How do you grip a protein surface that offers so little to hold? The site in question, on a gene transfer agent protein from Rhodobacterales, is largely helical and rich in alanine, with some proline, leucine and isoleucine and a few charged side chains. A binder has to fit these small nonpolar groups while accommodating the charges beside them.

The target sequence: MEDELRALLRGAPAVSALAIGGVHWGARPQGRPLPAVVLHLIGGGEGATLKGGDGLEICRVQVDAWAPEPGEAMALRRAVTGLLHGYAGGGFRGIFEDGRRMDRQGGTNEAQRPWRASVDFVTNWKG

The starting binder, a nanobody: QVQLQESGGGLVQPGGSLRLSCAASGSIRDFYAIGWYRQVPGKERELVATILDGGKSRFADSARGRFTISRGNAKNTVYLQMNNLKPEDTAVYYCWSLDLGPGLVETWGQGTQVTVSS

Co-folded model of the target and the binder:
Amino acid sequence: MEDELRALLRGAPAVSALAIGGVHWGARPQGRPLPAVVLHLIGGGEGATLKGGDGLEICRVQVDAWAPEPGEAMALRRAVTGLLHGYAGGGFRGIFEDGRRMDRQGGTNEAQRPWRASVDFVTNWKG
Amino acid sequence: QVQLQESGGGLVQPGGSLRLSCAASGSIRDFYAIGWYRQVPGKERELVATILDGGKSRFADSARGRFTISRGNAKNTVYLQMNNLKPEDTAVYYCWSLDLGPGLVETWGQGTQVTVSS
């Protein structure tokens, strides 16, 4: 599931054109530019699937759209959502949005404080 | 419905220059992004350059420093100036636009051939 989801986002022009820092599981690599997408597996999925032949995996994935400006973060999140919500293809039987939020990386130092626009998805995948 | 029309492709010698144009017609809109992808036969389309709402430009590494992207006075035309062209730049170049209205809408042009050969 994870490799296919990352590949789907990386291969989409709407995401690749906006996210010059790429699409990453877990964390944005040090030194990678913004905007970027970071994926987190936050629930479900383990073993939930493997019944005699259907093999359906149901997972919850948090997608973080990081950007230097809040409008850019929201635009990248909108592009990800437009691609993923209602998507069925490859191993995915369906992907559906299940919540969103917005915040800013904390701290008061002179370092850049990027914006994060987050959206959660439920993924239904059969390998 | 928006339509994109490319022009300006052709044959050029290595080290030469070309300017591609992309004109949007139909329902004229403010695009969130408009730009250029290219495709070599047997490979996937790859980003070349985009210009975002607000005027920021973004470039693939292969294009940075050699290509520039700009919008025309009417804001419905986008130009790709390609300098110091190399044989590796030979591809079909597609205009592409992204509208982030109520839904995600992408539009592609028909493509224009660029050939860099001695």
């Amino acid at each position: 599931m994870e490799d296919e989801l990352r590949a789907l986002l990386r291969g989409a022009p709407a995401v690749s054109a906006l996210a010059i820092g790429g699409v990453h599981w877990g964390a944005r690599p040090q030194g990678r530019p913004l905007p970027a997408v970071v994926l987190h597996l936050i629930g479900g999925g383990e073993g939930a699937t493997l019944k005699g032949g259907d093999g359906l995996e149901i997972c919850r994935v948090q997608v973080d759209a990081w950007a230097p400006e809040p409008g850019e973060a929201m635009a990248l999140r909108r592009a990800v959502t437009g691609l993923l919500h209602g998507y069925a293809g490859g191993g995915f039987r369906g992907i559906f949005e299940d919540g969103r939020r917005m915040d800013r990386q904390g701290g008061t130092n002179e370092a850049q404080r990027p914006w994060r626009a987050s959206v959660d998805f439920v993924t239904n995948w059969k390998g | 419905q928006v339509q994109l029309q490319e022009s300006g492709g052709g044959l050029v010698q290595p080290g030469g220059s070309l300017r591609l144009s992309c004109a949007a017609s139909g329902s004229i809109r403010d695009f969130y992004a408009i730009g250029w992808y290219r495709q070599v036969p047997g490979k996937e389309r790859e980003l070349v350059a985009t210009i975002l709402d607000g005027g920021k430009s973004r470039f693939a590494d292969s294009a940075r420093g050699r290509f520039t992207i700009s919008r025309g006075n009417a804001k419905n035309t986008v130009y790709l100036q390609m300098n110091n062209l190399k044989p590796e730049d030979t591809a079909v170049y597609y205009c592409w636009s992204l509208d982030l209205g109520p839904g995600l809408v992408e539009t592609w042009g028909q493509g224009t051939q660029v050939t860099v050969s001695s």

Residues are numbered sequentially along each chain, without an antibody numbering scheme. All structures and outcomes here are computed, and none has been tested by experiment.

At the start, the binder's framework residues Tyr37 and Trp108, with Trp96 of the CDR3 loop, gather around target Pro13. Tyr32 in CDR1 and Leu100 in CDR3 meet target Ala75, while Lys56 and Arg58 in CDR2 pair with target Glu72. Each candidate is made from, and compared with, the best design so far, which we call the parent sequence.

If F31L, L52I and L104V are made together, binding is predicted to be better. In CDR3, Leu104 lay against target Ala14 and Gly82; the shorter valine meets Arg78 and Gly82, and binder Glu106 gains a hydrogen bond to the backbone of target Ala14. Perhaps the smaller side chain makes room for it, though no mutation can take sole credit. Position 31 in CDR1 stays off the target, and position 52 in CDR2 trades a faint touch of target Leu18 for one of Glu72. This candidate becomes the parent sequence.

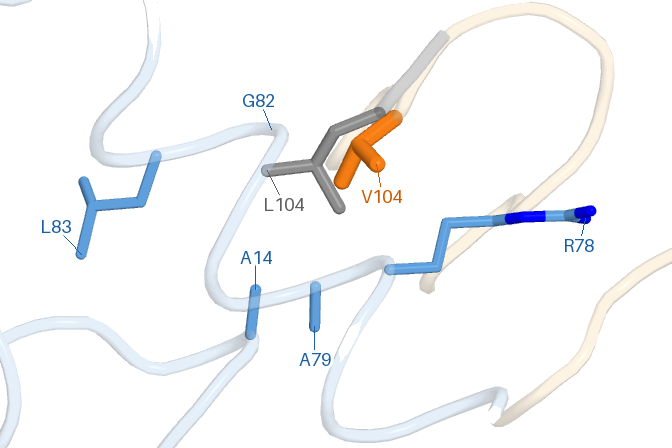
L104V beside target Ala14, Arg78, Ala79, Gly82 and Leu83, with the old side chain in gray, the new one in orange and the target's residues in blue. Only one of the repeated predictions is pictured each time, with dashes for its possible hydrogen bonds; the description keeps to bonds found in a majority of the models.

The L100D variant is predicted to bind far worse, with no reliable placement on the target. Leu100 rested on target Ala75, Arg78 and Ala79, its backbone hydrogen bonded to Arg78. Aspartate might seem a natural partner for that arginine, but it probably puts a charge against alanine methyl groups, a poor substitute for water. Leucine stays.

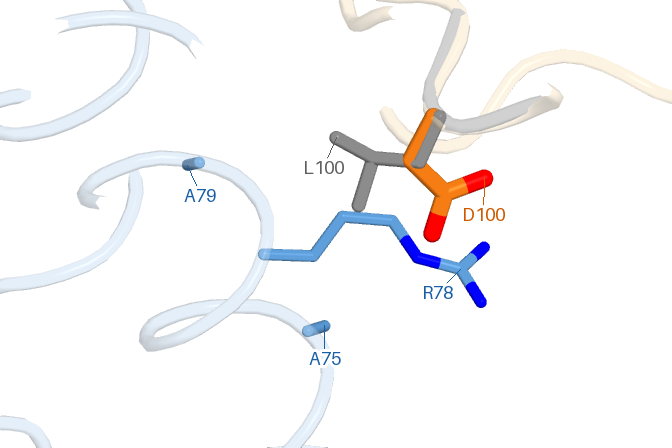
L100D, laid onto the parent's pose, with target Ala75, Arg78 and Ala79.

Next come I34V, R58L and P102G, and predicted binding is enhanced. Arg58 touched target Ile20 and formed a salt bridge with Glu72. Leucine gives up that bridge and nestles against target Leu18 and Ile20, plausibly a better match for these greasy neighbours. Binder Ile52 also settles onto target Glu72, while Leu100 loses target Ala79. Positions 34 in CDR1 and 102 in CDR3 make no lasting contact before or after, but could affect loop shape. All three mutations are carried forward.

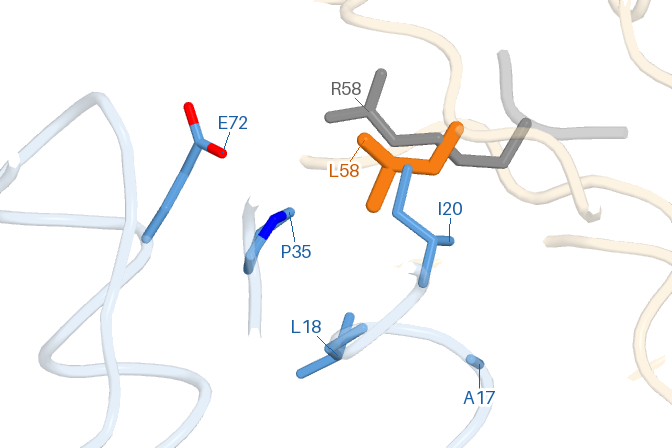
R58L with target Ala17, Leu18, Ile20, Pro35 and Glu72.

Once V105T is introduced, the binder is expected to be neither tighter nor weaker. Neither valine nor the similarly shaped threonine engages the target from this CDR3 position, and binder Leu98 slips off target Leu18 at no evident cost. The parent sequence is kept.

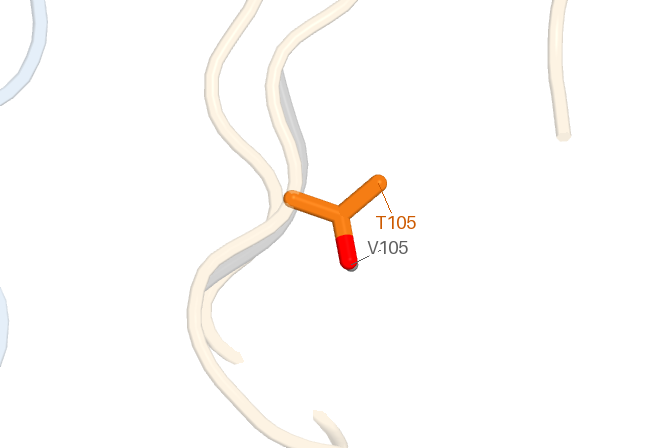
V105T, with no target residue near enough to draw.

If W96F, V104W and E106V are combined in CDR3, binding is likely to be poorer. Trp96 spanned target Pro13, Ala14 and Ala17, whereas phenylalanine reaches only Ala17. Val106 touches target Pro13 and Ala14 but has no side-chain group to replace glutamate's hydrogen bond. Trp104 leaves target Arg78 and spreads over Ala14, Ala79, Gly82 and Leu83. That broader reach apparently fails to offset the losses, and the set is dropped.

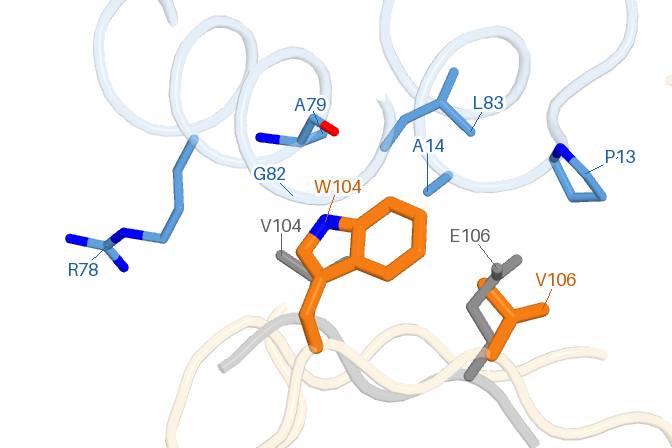
V104W and E106V with target Pro13, Ala14, Arg78, Ala79, Gly82 and Leu83.

The G54T variant binds better in the prediction, and the contacts do not explain why. This CDR2 position holds no steady contact as either residue, and binder Leu98 actually loses its packing with target Ala14 and Leu18. Threonine may stiffen the loop in a useful shape, but that is a guess. Thr54 joins the parent sequence.

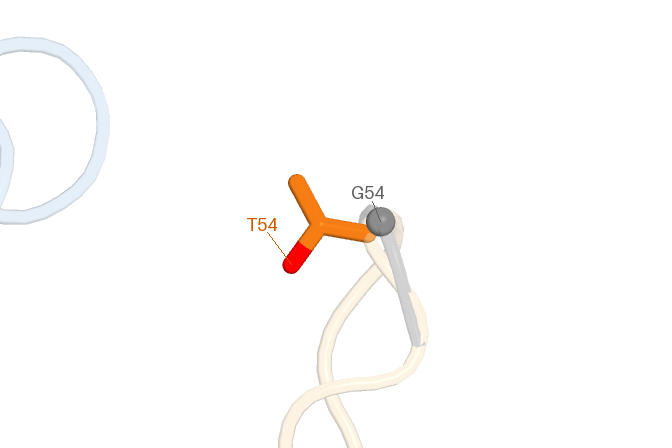
G54T, with no target residue within drawing range.

With I52F, L98F and G101H, predicted binding is greatly diminished, and no trustworthy pose emerges. Ile52 lay against target Glu72, while in CDR3 Leu98 grazed target Ala14 and Leu18 and Gly101 grazed Arg78. Each mutation adds a rigid ring close to the target, so crowding is a reasonable suspect, although we cannot say where. None is retained.

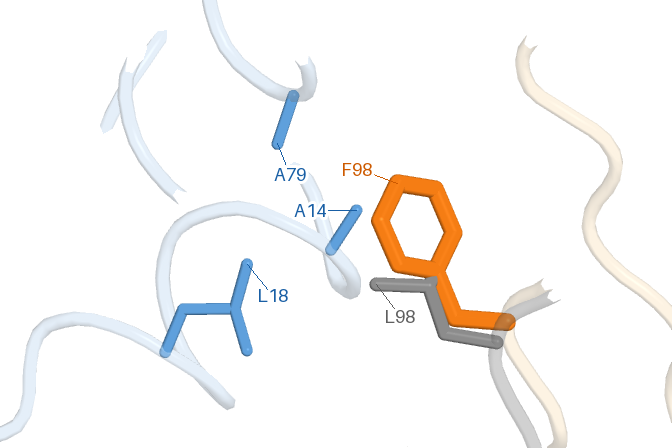
L98F with target Ala14, Leu18 and Ala79.

Once Y32F, G103T and V104P are introduced, the model predicts a weaker binder. Phe32 keeps tyrosine's contacts with target Leu18 and Ala75. In CDR3, Thr103 loses glycine's light touch on target Arg78, and Pro104 moves from Arg78 to Gly82. Elsewhere, binder Leu98 regains target Ala14 and Leu58 loses Pro35. Replacing a glycine and adding a proline may constrain the loop awkwardly, though the missing tyrosine hydroxyl could also matter. The parent sequence stands.

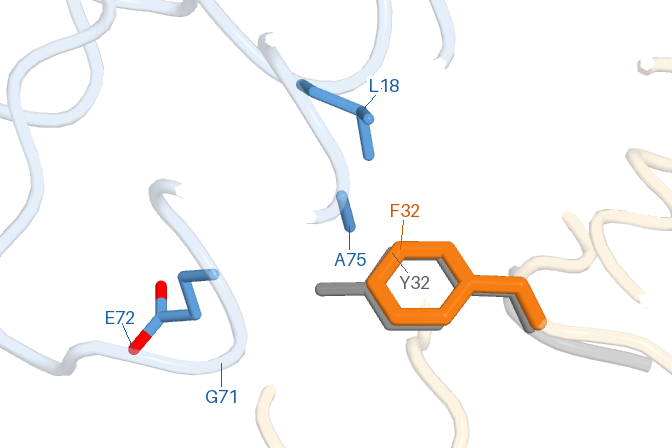
Y32F with target Leu18, Gly71, Glu72 and Ala75.

If G101D is made, binding is likely to be comparable. Glycine only brushed target Arg78, and aspartate forms no lasting contact or salt bridge; binder Leu58 also loses target Pro35. The charge that was so costly one residue earlier is tolerated here, presumably because it can stay in water. Gly101 is kept.

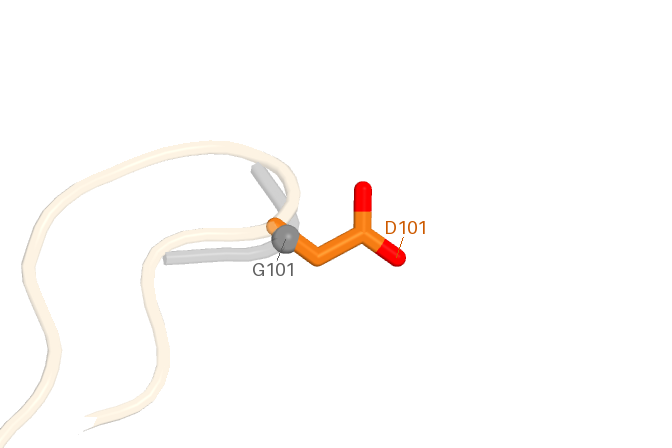
G101D, with no target residue close enough to show.

The L58V, W96I and G101T variant is predicted to bind far worse, in a shifted pose. Leu58 covered target Leu18, Ile20 and Pro35, but valine reaches only Leu18. Ile96 keeps target Pro13 while giving up Ala14 and Ala17, and Thr101 loses the faint contact with Arg78. Binder Tyr32 slides from target Leu18 toward Ala14 and Ala79, hydrogen bonding to the Ala14 backbone, and framework Tyr37 and Leu47 lose their packing with target Ala17. Shrinking two nonpolar supports at once probably unseats the binder. The candidate is discarded.

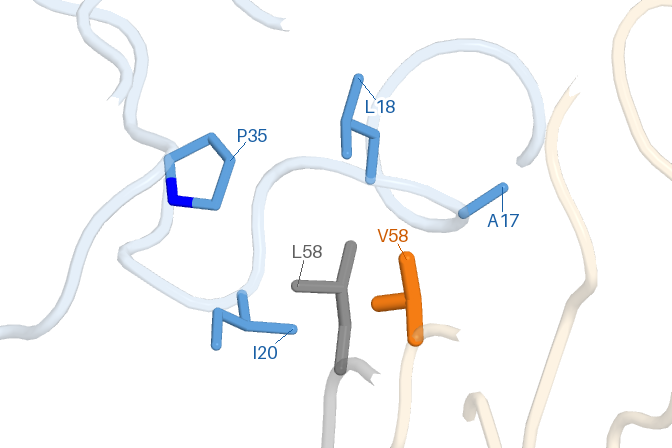
L58V with target Ala17, Leu18, Ile20 and Pro35.

For mutant Y32S, predicted binding is diminished. The tyrosine ring bridged target Leu18 and Ala75, and serine reaches neither. Binder Leu98 picks up target Ala14 and Leu18, but Leu58 loses Leu18 and Glu106 no longer packs against Ala14. As this is a lone mutation, it is good evidence that the large side chain contributes. Tyr32 remains.

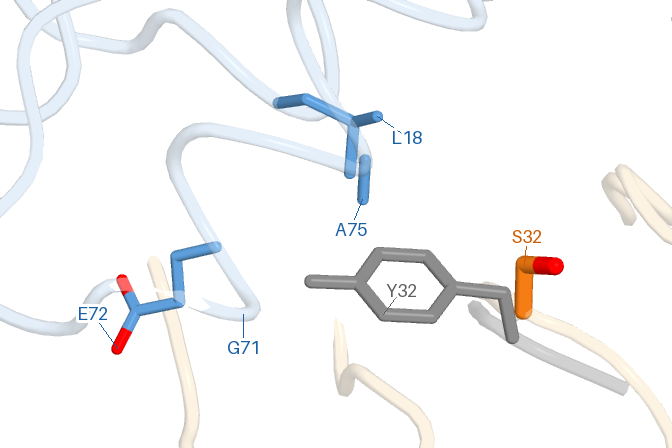
Y32S with target Leu18, Gly71, Glu72 and Ala75.

Once I52L restores the starting residue, the binder is predicted to be neither tighter nor weaker. Both isomers lie against target Glu72, so branching seems to matter little here. This suggests that L52I was not the main source of the first candidate's gain, though the surrounding sequence has since changed. Ile52 stays.

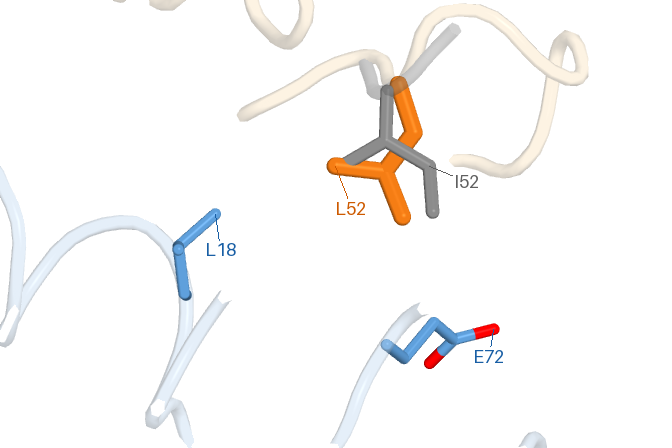
I52L with target Leu18 and Glu72.

If L100M is made, binding is expected to be comparable. Methionine preserves leucine's contacts with target Ala75 and Arg78, along with the backbone hydrogen bond, and also reaches Ala79. Set beside the aspartate result, this suggests that nonpolar character matters more than exact shape. The parent sequence is unchanged.

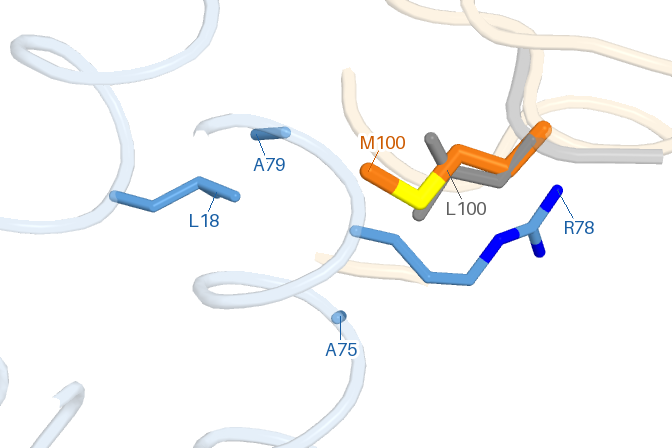
L100M with target Leu18, Ala75, Arg78 and Ala79.

The Y32K, L100K and G101Y variant is predicted to bind far worse, and the model cannot place it with any certainty. Lysines replace the residues that covered target Leu18, Ala75 and Arg78, and a bulky ring replaces the glycine that skimmed Arg78. Burying positive charges near that arginine is a likely problem, although the individual effects cannot be separated. These mutations are dropped.

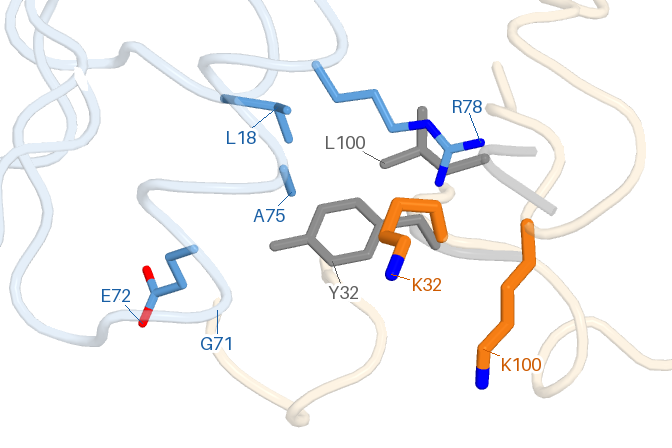
Y32K and L100K, laid onto the parent's pose, with target Leu18, Gly71, Glu72, Ala75 and Arg78.

With I28T, D30S and L31I, predicted binding is preserved. These CDR1 positions make no sustained contact with the target before or after, which probably explains their tolerance. The parent sequence is retained.

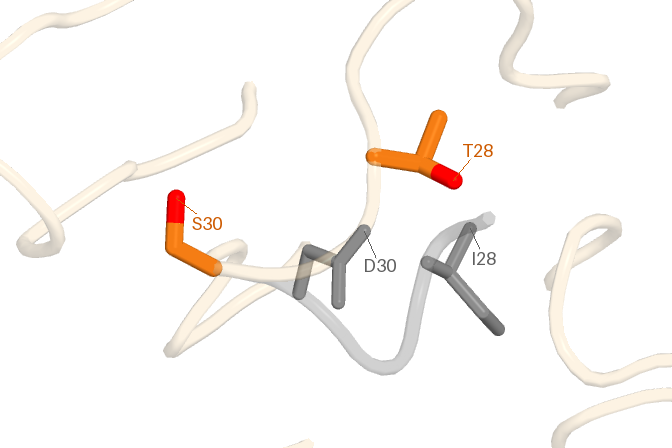
I28T and D30S, with the old binder laid onto the new pose and no target residue near enough to draw.

Once D30S is introduced alone, the binder is again expected to be neither tighter nor weaker. Neither aspartate nor serine engages the target, so this charge appears dispensable. The mutation is not adopted.

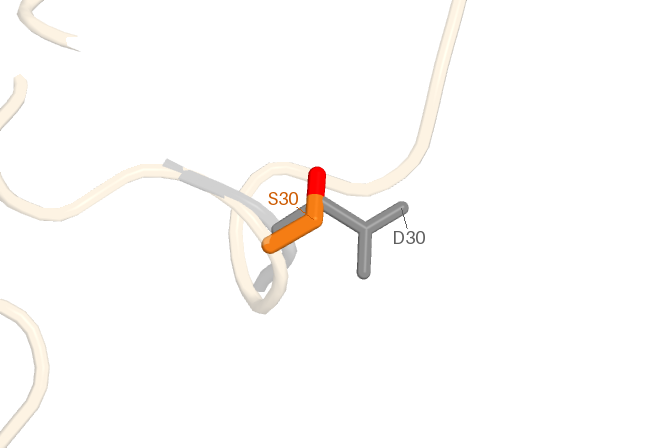
D30S, with no target residue close enough to appear.

The best design overall is the G54T candidate, which carries F31L, I34V, L52I, G54T, R58L, P102G and L104V. It is predicted to bind far better than the starting nanobody, with a confidently modelled interface.

Its sequence: QVQLQESGGGLVQPGGSLRLSCAASGSIRDLYAVGWYRQVPGKERELVATIIDTGKSLFADSARGRFTISRGNAKNTVYLQMNNLKPEDTAVYYCWSLDLGGGVVETWGQGTQVTVSS

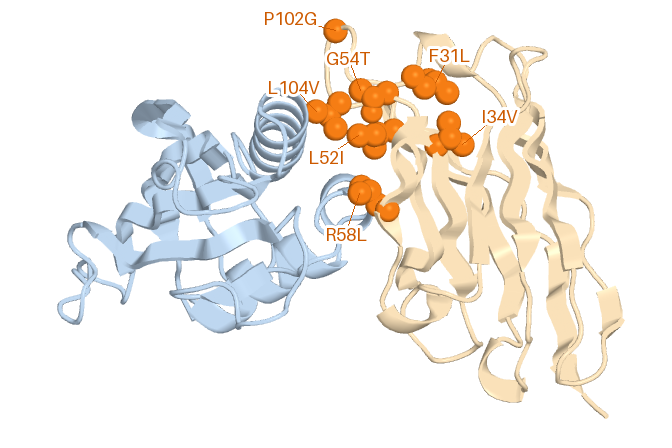
The final complex, with the target in pale blue, the binder in pale orange and side chains that differ from the start as orange spheres.

The predictions favor a binder that covers this site's small nonpolar groups with well-sized hydrophobic side chains. That means a ring at binder position 32 over target Leu18 and Ala75, leucine at 58 against Leu18, Ile20 and Pro35, tryptophan at 96 across Pro13, Ala14 and Ala17, and leucine or methionine at 100 against Ala75 and Arg78. Leucine or isoleucine serves at 52, and a compact valine at 104. The preferences at 58, 96 and 104 rest on combined mutations, and Thr54 is favored for reasons the contacts leave open.

Polar contacts complete the modelled interface. Binder Tyr37, Thr50 and Glu106 hydrogen bond to the target backbone between Pro13 and Ala17, while binder Lys56 and Asp61 pair with target Glu72 and Arg32, respectively; most of these were never varied. The predictions argue against a charge at binder position 100, a small polar residue at 32, shrinking 58 and 96 together, and adding rings at 52, 98 and 101 at once. They leave more freedom at 28, 30, 31 and 105, which stay clear of the target.